Student: The target is an HPt domain-containing protein from Cyclobacteriaceae.

Target sequence: MIQLYADLKQKILEIAEGDEDFYKELTQAIYNGLIELKEVYSQGANEKDDLKIQQIRHKVKPTLMMFEFQTLIDELQLGKEIIESVGFNHEFYAHLEKFNNSLEDAIANTKLLLE

Starting nanobody sequence: EVQLVESGGGLVQPGRSLTLSCAASGFTFIRARAGWYRQAPGKQRELVAAIIGRKTIYIDSVRGRFTISRDNAKNSIYLQMNSLRPEDTALYYCARIIISAADLFGGSYWGQGTQVTVSS

A model of the two together, with the target as the first chain:
């Protein structure tokens, strides 16, 4: 599998401009944001709570864009389109399974940078 | 002390343009993290655009229409707003971005804001 996050460390370093404390703070903020996204999005899906899903999408999307988590961005857009067209149906929960797998990959790769 | 002063808002018709300005004192924008936020009536304040180092970020609804920029000589940041739509109507704020483990795009040192109203 082509590593989707091979350049994540470099992207964080470029924004941190060589400041190691800032690099650690950015990396921790990314990790916490991804964890919150996974938890809140799943809770919203289980509760069929579109507002909760909209709110977490809005909160975390700037972080995803800043560090170029394009797979997650695309999957969030897909989930939005499914909810708007057909709601919380089987297509949405299939999306949720794929999205959670993509989130776990992003979380794992970010966690490695904290170590 | 850090102060941020927004200007450039107004009442305009859909499709028109505005340029918002944010003048800073008490810190410099050269390496500062700053952003534009907006708050429509009854809505939460939302990020619109940010500049962090050399990286710029836009929310989807404004991408391609708005441009954030920095003028280091004037210690200012700008938001060029093209093709304005009624849903862009809001009070616009600039803020210094304070990055923390709890909130990557948390703003601080809020100015008073500048009103943008887009109405036909």
């Amino acid at each position: 599998m082509i590593q989707l996050y091979a350049d994540l460390k470099q992207k964080i370093l470029e924004i941190a401009e060589g400041d190691e404390d800032f690099y650690k703070e950015l990396t921790q903020a990314i990790y916490n944001g991804l964890i919150e996204l996974k938890e809140v999005y799943s809770q919203g899906a289980n509760e069929k709570d579109d507002l909760k899903i909209q709110q977490i999408r809005h909160k975390v999307k700037p972080t995803l864009m800043m560090f170029e988590f394009q797979t997650l961005i695309d999957e969030l857009q897909l989930g939005k389109e499914i909810i708007e067209s057909v709601g919380f149906n089987h297509e949405f929960y299939a999306h949720l399974e794929k999205f959670n797998n993509s989130l776990e990959d992003a979380i794992a790769n970010t966690k490695l940078l904290l170590e | 002390e850090v102060q941020l002063v927004e200007s450039g808002g107004g009442l305009v018709q859909p499709g028109r343009s505005l340029t918002l300005s944010c003048a800073a004192s008490g810190f410099t924008f050269i390496r500062a993290r700053a952003g534009w936020y907006r708050q429509a009536p009854g809505k939460q304040r939302e990020l619109v655009a940010a500049i962090i180092g050399r990286k710029t970020i836009y929310i989807d609804s404004v991408r391609g229409r708005f441009t954030i920029s920095r003028d280091n000589a004037k210690n200012s940041i700008y938001l060029q707003m093209n093709s304005l739509r009624p849903e862009d109507t809001a009070l616009y704020y600039c803020a210094r971005i304070i990055i923390s483990a709890a909130d990557l795009f948390g703003g601080s040192y809020w100015g008073q804001g500048t009103q943008v109203t887009v109405s036909s």

Tutor: All structures and binding outcomes here are computed, not measured.

Student: The first mutant carries R31G, K55R and I57V. The nanobody's Arg31, in CDR1, grazes target Glu17. In CDR2, Lys55 lies against target Met66 and forms a salt bridge with Glu68, while Ile57 covers target Met65 and Met66. Might this mutant bind more poorly?

Tutor: No; binding should be similar, so the starting design remains the parent. Arg55 and Val57 preserve the charge pair and methionine contacts. Additions, including a hydrogen bond from Arg55 to target Met66's backbone, bring no evident net gain.

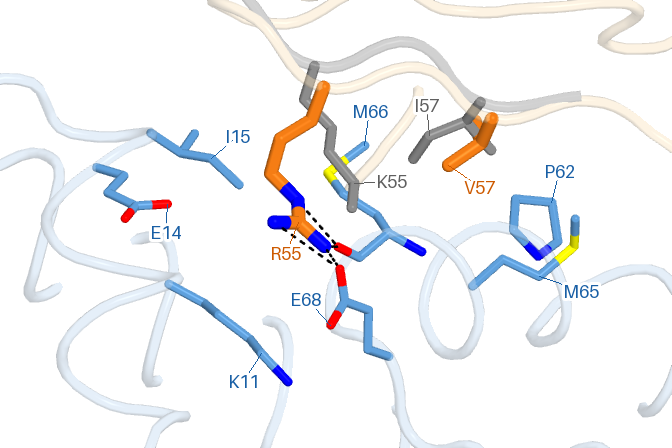
K55R and I57V by target Met65, Met66 and Glu68, with old side chains gray, new ones orange and target residues blue. Only one of the repeated predictions is pictured each time, with dashes for its possible hydrogen bonds; only those that persist from model to model count as bonds in the text.

Student: Next come I52S, Y58M and I99D. Ile52 touches target Ile15 and Met66, Tyr58 skims target Met65, and CDR3's Ile99 meets target Phe22 and Leu26. Better or worse than the parent?

Tutor: Worse, by prediction. No reliable pose emerges, but serine and aspartate plausibly suit those hydrophobic surfaces poorly.

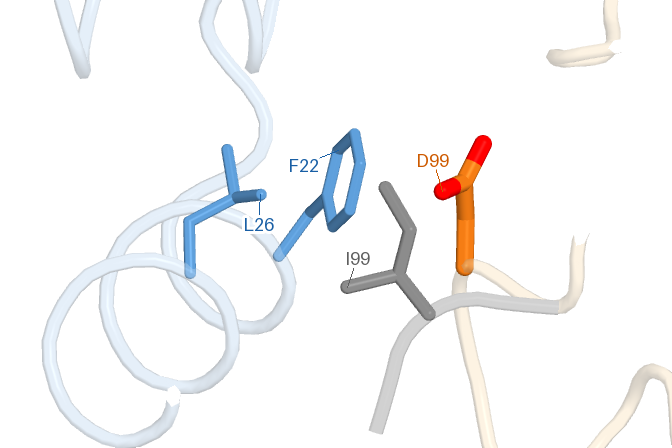
I99D laid onto the parent's pose, beside target Phe22 and Leu26.

Student: How does K55N with I57Y and Y58W stack up, changing the residues facing target Met65, Met66 and Glu68?

Tutor: Behind the parent in predicted binding. Its placement is uncertain; the lost charge or the added aromatic bulk could be responsible.

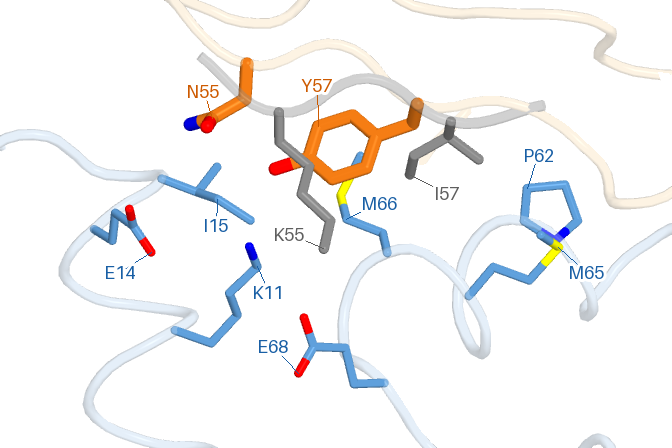
I57Y and K55N near target Met65, Met66 and Glu68.

Student: CDR3's Leu104 rests on target Thr63 and Phe67. Might L104V weaken binding?

Tutor: No; similar binding is expected. Valine keeps target Thr63 and trades Phe67 for Ala29, apparently an even exchange.

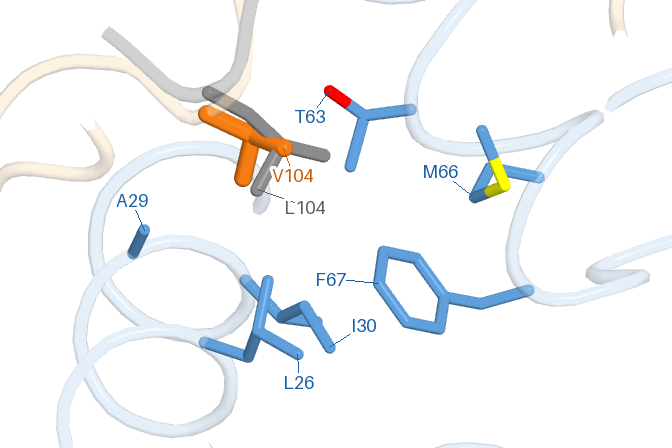
L104V among target Ala29, Thr63 and Phe67.

Student: Would I52L, at the contact with target Ile15 and Met66, bind better or worse?

Tutor: Neither; it is modelled as about the same. Leucine loses target Ile15 but keeps Met66, which may be hydrophobic contact enough.

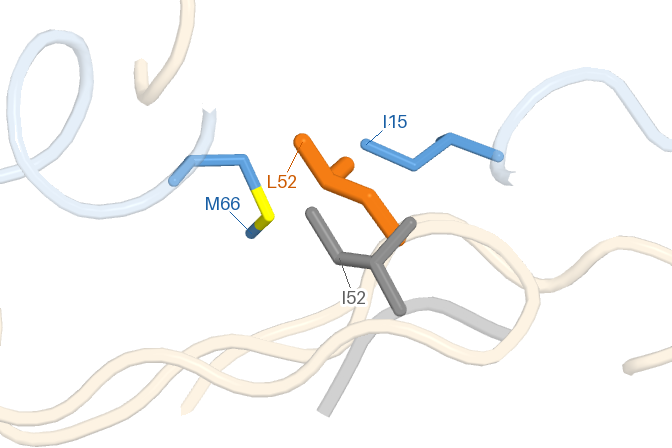
I52L beside target Ile15 and Met66.

Student: Now K55D, I59L and A101L. Lys55 pairs with target Glu68, Ile59 has no consistent partner, and Ala101's backbone hydrogen-bonds to target Asn32. How does this mutant compare?

Tutor: It is predicted to fall behind. Without a dependable pose, repulsion between Asp55 and target Glu68 is only a suspicion, as is crowding by Leu101.

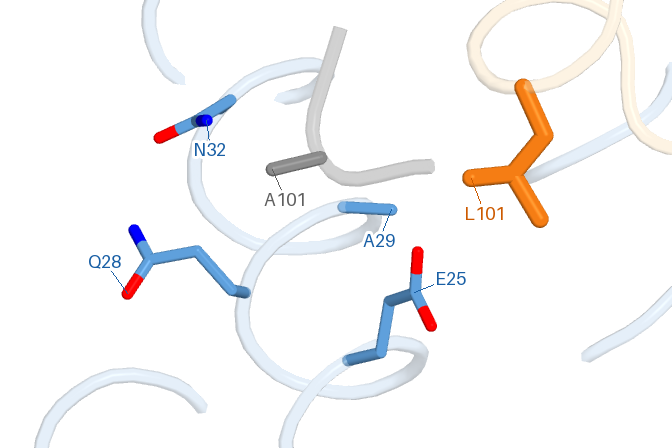
A101L placed on the parent's pose, near target Ala29 and Asn32.

Student: Take I52W, S100N and F105L. Ile52 meets target Ile15 and Met66; in CDR3, Ser100 brushes target Ala29 and Phe105 covers target Pro62, Thr63 and Met66. Might binding suffer?

Tutor: Yes, poorer binding is expected. The arrangement is unresolved, though tryptophan may be too large, or leucine may cover less than the phenyl ring.

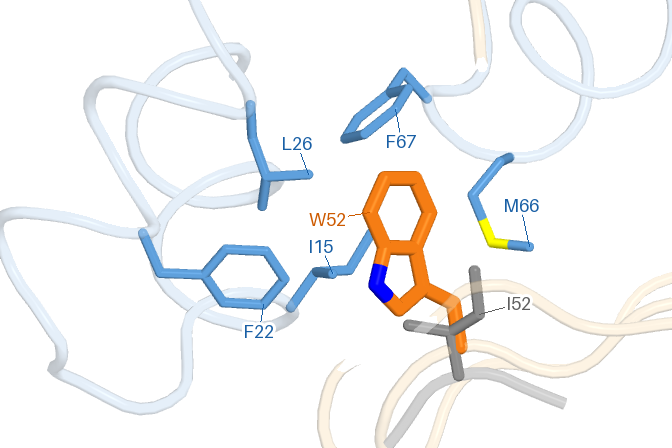
I52W near target Ile15, Phe22 and Met66.

Student: Would K55D alone, opposite target Glu68, be better or worse?

Tutor: Worse, the prediction says. There is no trustworthy pose, but replacing a salt bridge with two neighbouring negative charges is a likely cause. That could also explain the earlier triple containing K55D.

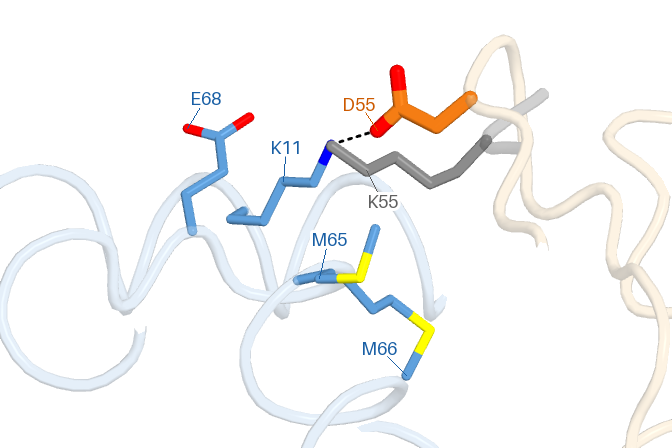
K55D near target Lys11, Met66 and Glu68.

Student: CDR1's Arg33 leans on target Phe22. How does R33W stack up?

Tutor: Roughly level in computed binding. Tryptophan touches target Thr63 and Phe67 instead, while framework Asp60 loses its salt bridge to target Lys61. The changes may cancel.

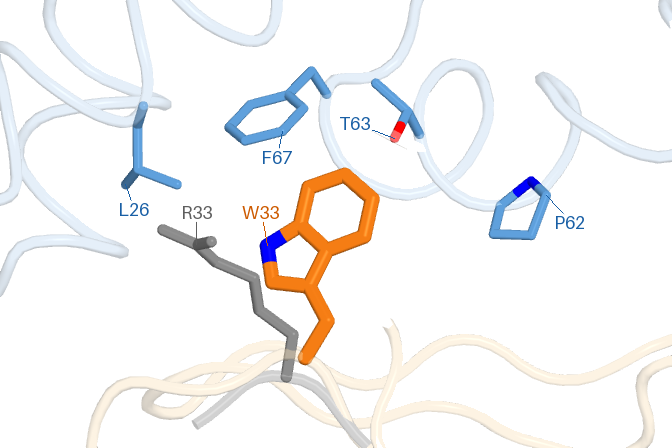
R33W by target Thr63 and Phe67, with the parent laid onto the new pose.

Student: Might I99V, shortening the side chain against target Phe22 and Leu26, bind more poorly?

Tutor: No; it should bind similarly. Valine keeps both partners and adds target Glu25, so a smaller nonpolar residue seems sufficient.

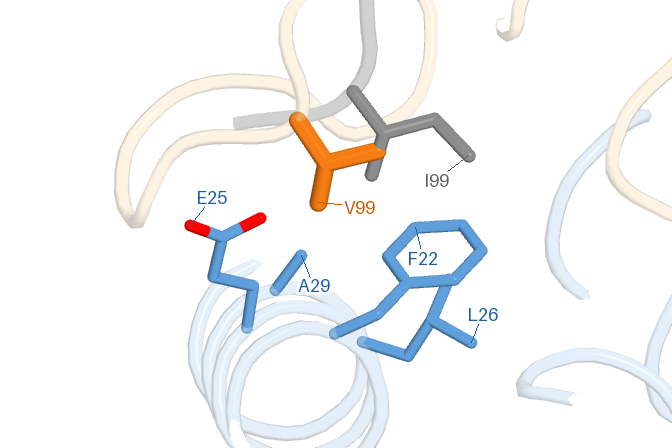
I99V beside target Phe22, Glu25 and Leu26.

Student: R31Y, I57F and F105S alter the light touch on target Glu17 and the packing over target Pro62, Thr63, Met65 and Met66. Better or worse?

Tutor: Predicted worse, so the starting design is still the parent. No clear pose supports an explanation, though losing Phe105's ring is a reasonable suspect.

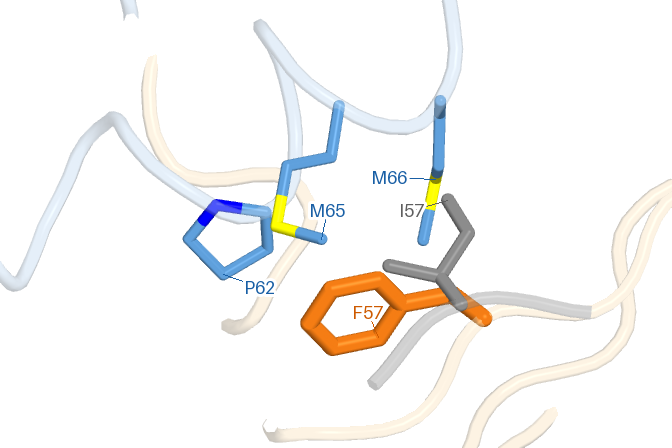
I57F by target Pro62, Met65 and Met66.

Student: Next are A32G, I52L and Y58V. Ala32 makes no stable contact, Ile52 touches target Ile15 and Met66, and Tyr58 grazes target Met65. Where does this mutant stand?

Tutor: Far ahead in predicted binding, and it becomes the parent. Gly32 still has no steady partner, Leu52 touches target Met66, and Val58 only skims target Met65, which hardly explains the gain. Nanobody Arg33 does acquire a salt bridge to target Asp19, perhaps because the neighbouring glycine lets the loop adjust, but no single substitution can take the credit.

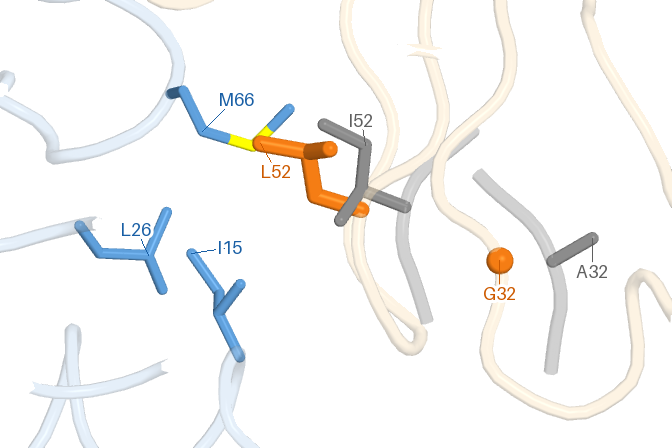
I52L and A32G with target Ile15, Leu26 and Met66.

Student: In this parent, Arg33 meets target Asp19 and Phe22, Arg54 pairs with target Glu17, and Ile57 covers target Pro62, Met65 and Met66. Might R33L, R54Y and I57M together bind more poorly?

Tutor: Yes, far poorer binding is expected. The pose shifts: Leu33 lands on target Pro62 and Met66, Tyr54 hydrogen-bonds to target Glu14, and Met57 keeps only target Met65. Both arginine salt bridges disappear, as does nanobody Asp60's, suggesting that these charges help orient the binder.

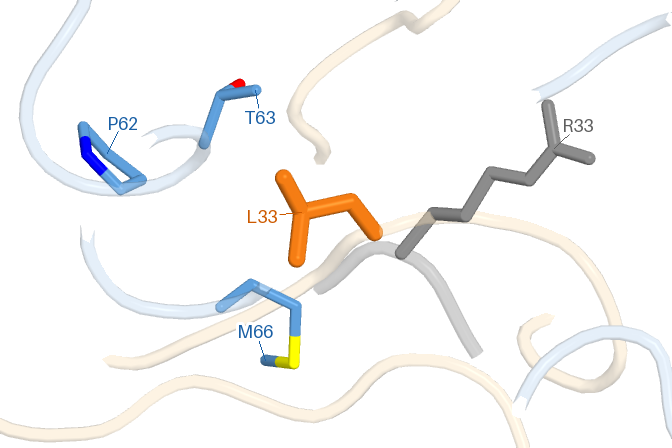
R33L near target Pro62, Thr63 and Met66, with the parent laid onto the new pose.

Student: Ile99 now touches target Phe22, Glu25 and Leu26. Would I99P bind better or worse?

Tutor: Better, by prediction, making this the new parent. Proline retains only target Phe22, while nanobody Leu52 gains target Ile15. Since proline itself touches less, the benefit may come from its ring restraining CDR3 in a suitable shape.

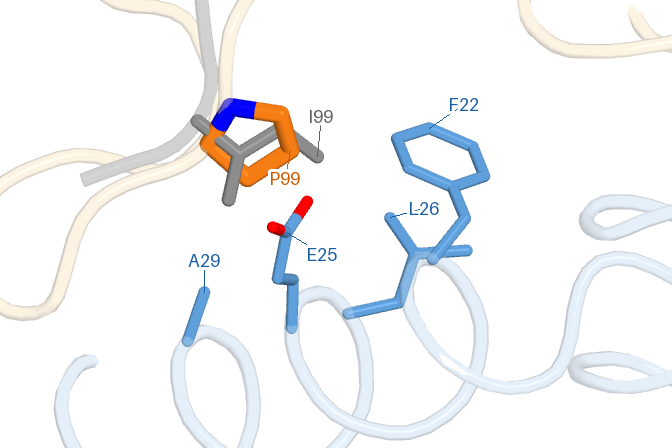
I99P beside target Phe22, Glu25 and Leu26.

Student: Lys55 lies along target Ile15 and Met66 and pairs with Glu68. How does K55I compare?

Tutor: It should fall behind the parent. Isoleucine contacts target Glu14, Ile15 and Met66, but packing apparently cannot replace the salt bridge.

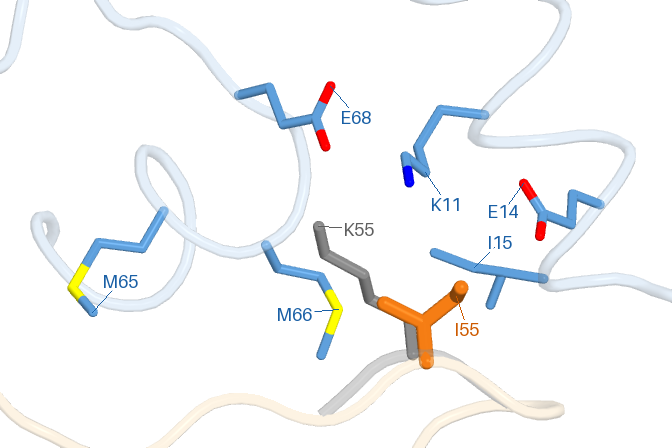
K55I among target Glu14, Ile15, Met66 and Glu68.

Student: Might F105T, at the contact with target Pro62, Thr63 and Met66, weaken binding?

Tutor: Yes, a large loss is predicted. Threonine scarcely reaches target Pro62, and although nanobody Leu104 picks up target Thr63, the ring's broad hydrophobic cover seems hard to replace.

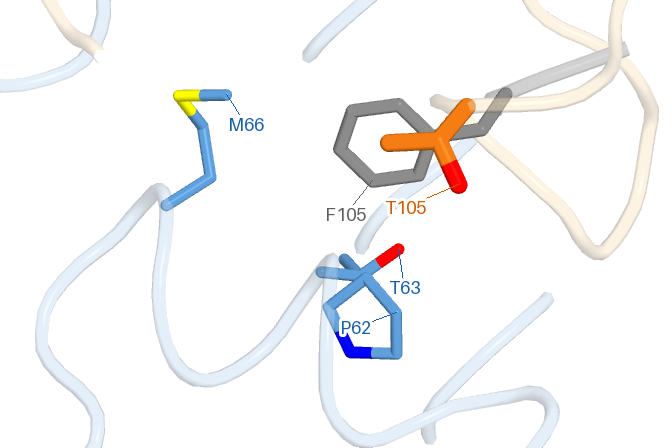
F105T by target Pro62, Thr63 and Met66.

Student: Consider K55R, I57V and L104P. Lys55 pairs with target Glu68, Ile57 covers target Pro62, Met65 and Met66, and Leu104 touches target Ala29 and Phe67. Better or worse?

Tutor: Neither; computed binding is about the same, and the parent stays. Arg55 keeps the salt bridge but approaches the target's positive Lys11, Val57 retains the same partners, and Pro104 meets target Ala29, Ile30 and Thr63. Nanobody Arg31 replaces Arg54 in pairing with target Glu17, so the main chemistry appears conserved.

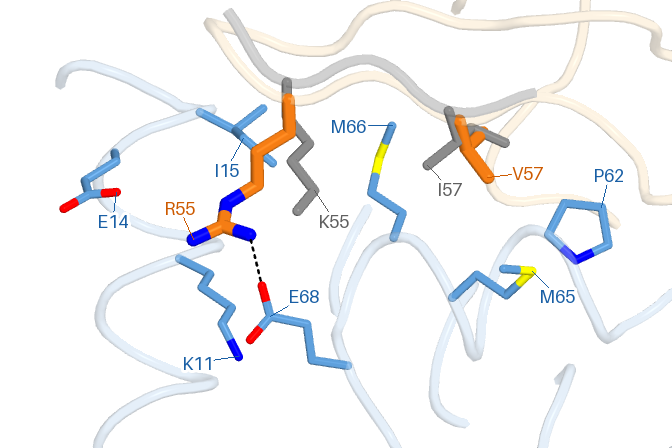
K55R and I57V near target Lys11, Met66 and Glu68.

Student: Which design is best overall?

Tutor: The one carrying A32G, I52L, Y58V and I99P, which is predicted to bind far better than the start and has a confidently modelled interface.

Final sequence: EVQLVESGGGLVQPGRSLTLSCAASGFTFIRGRAGWYRQAPGKQRELVAAILGRKTIVIDSVRGRFTISRDNAKNSIYLQMNSLRPEDTALYYCARIIPSAADLFGGSYWGQGTQVTVSS

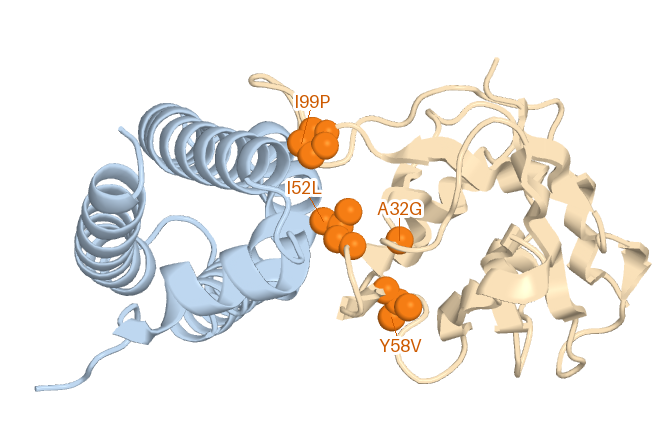
The final complex, with the target pale blue, the nanobody pale orange and the substituted side chains as orange spheres.

Student: What does this target want from a binder?

Tutor: The predictions favor hydrophobic cover over the target helix bearing Pro62, Thr63, Met65 and Met66, supplied by the nanobody's Phe105 ring and modest aliphatic residues at 52 and 57. Position 104 tolerates smaller nonpolar residues. Proline is preferred at 99, against target Phe22, and Gly32, Leu52 and Val58 are favored as a set.

Around that patch, they favor complementary charges, most clearly lysine or arginine at 55 for target Glu68. The final model also pairs nanobody Arg31 and Arg33 with target Asp19, Arg54 with target Glu17, and Asp60 with target Lys61, although their individual worth is less certain.

They argue against removing or reversing the charge at 55 and against a small polar residue at 105. On the weaker evidence of combined substitutions, they also discourage aromatics at 52 or 57, aspartate at 99, and losing Arg33 and Arg54 together.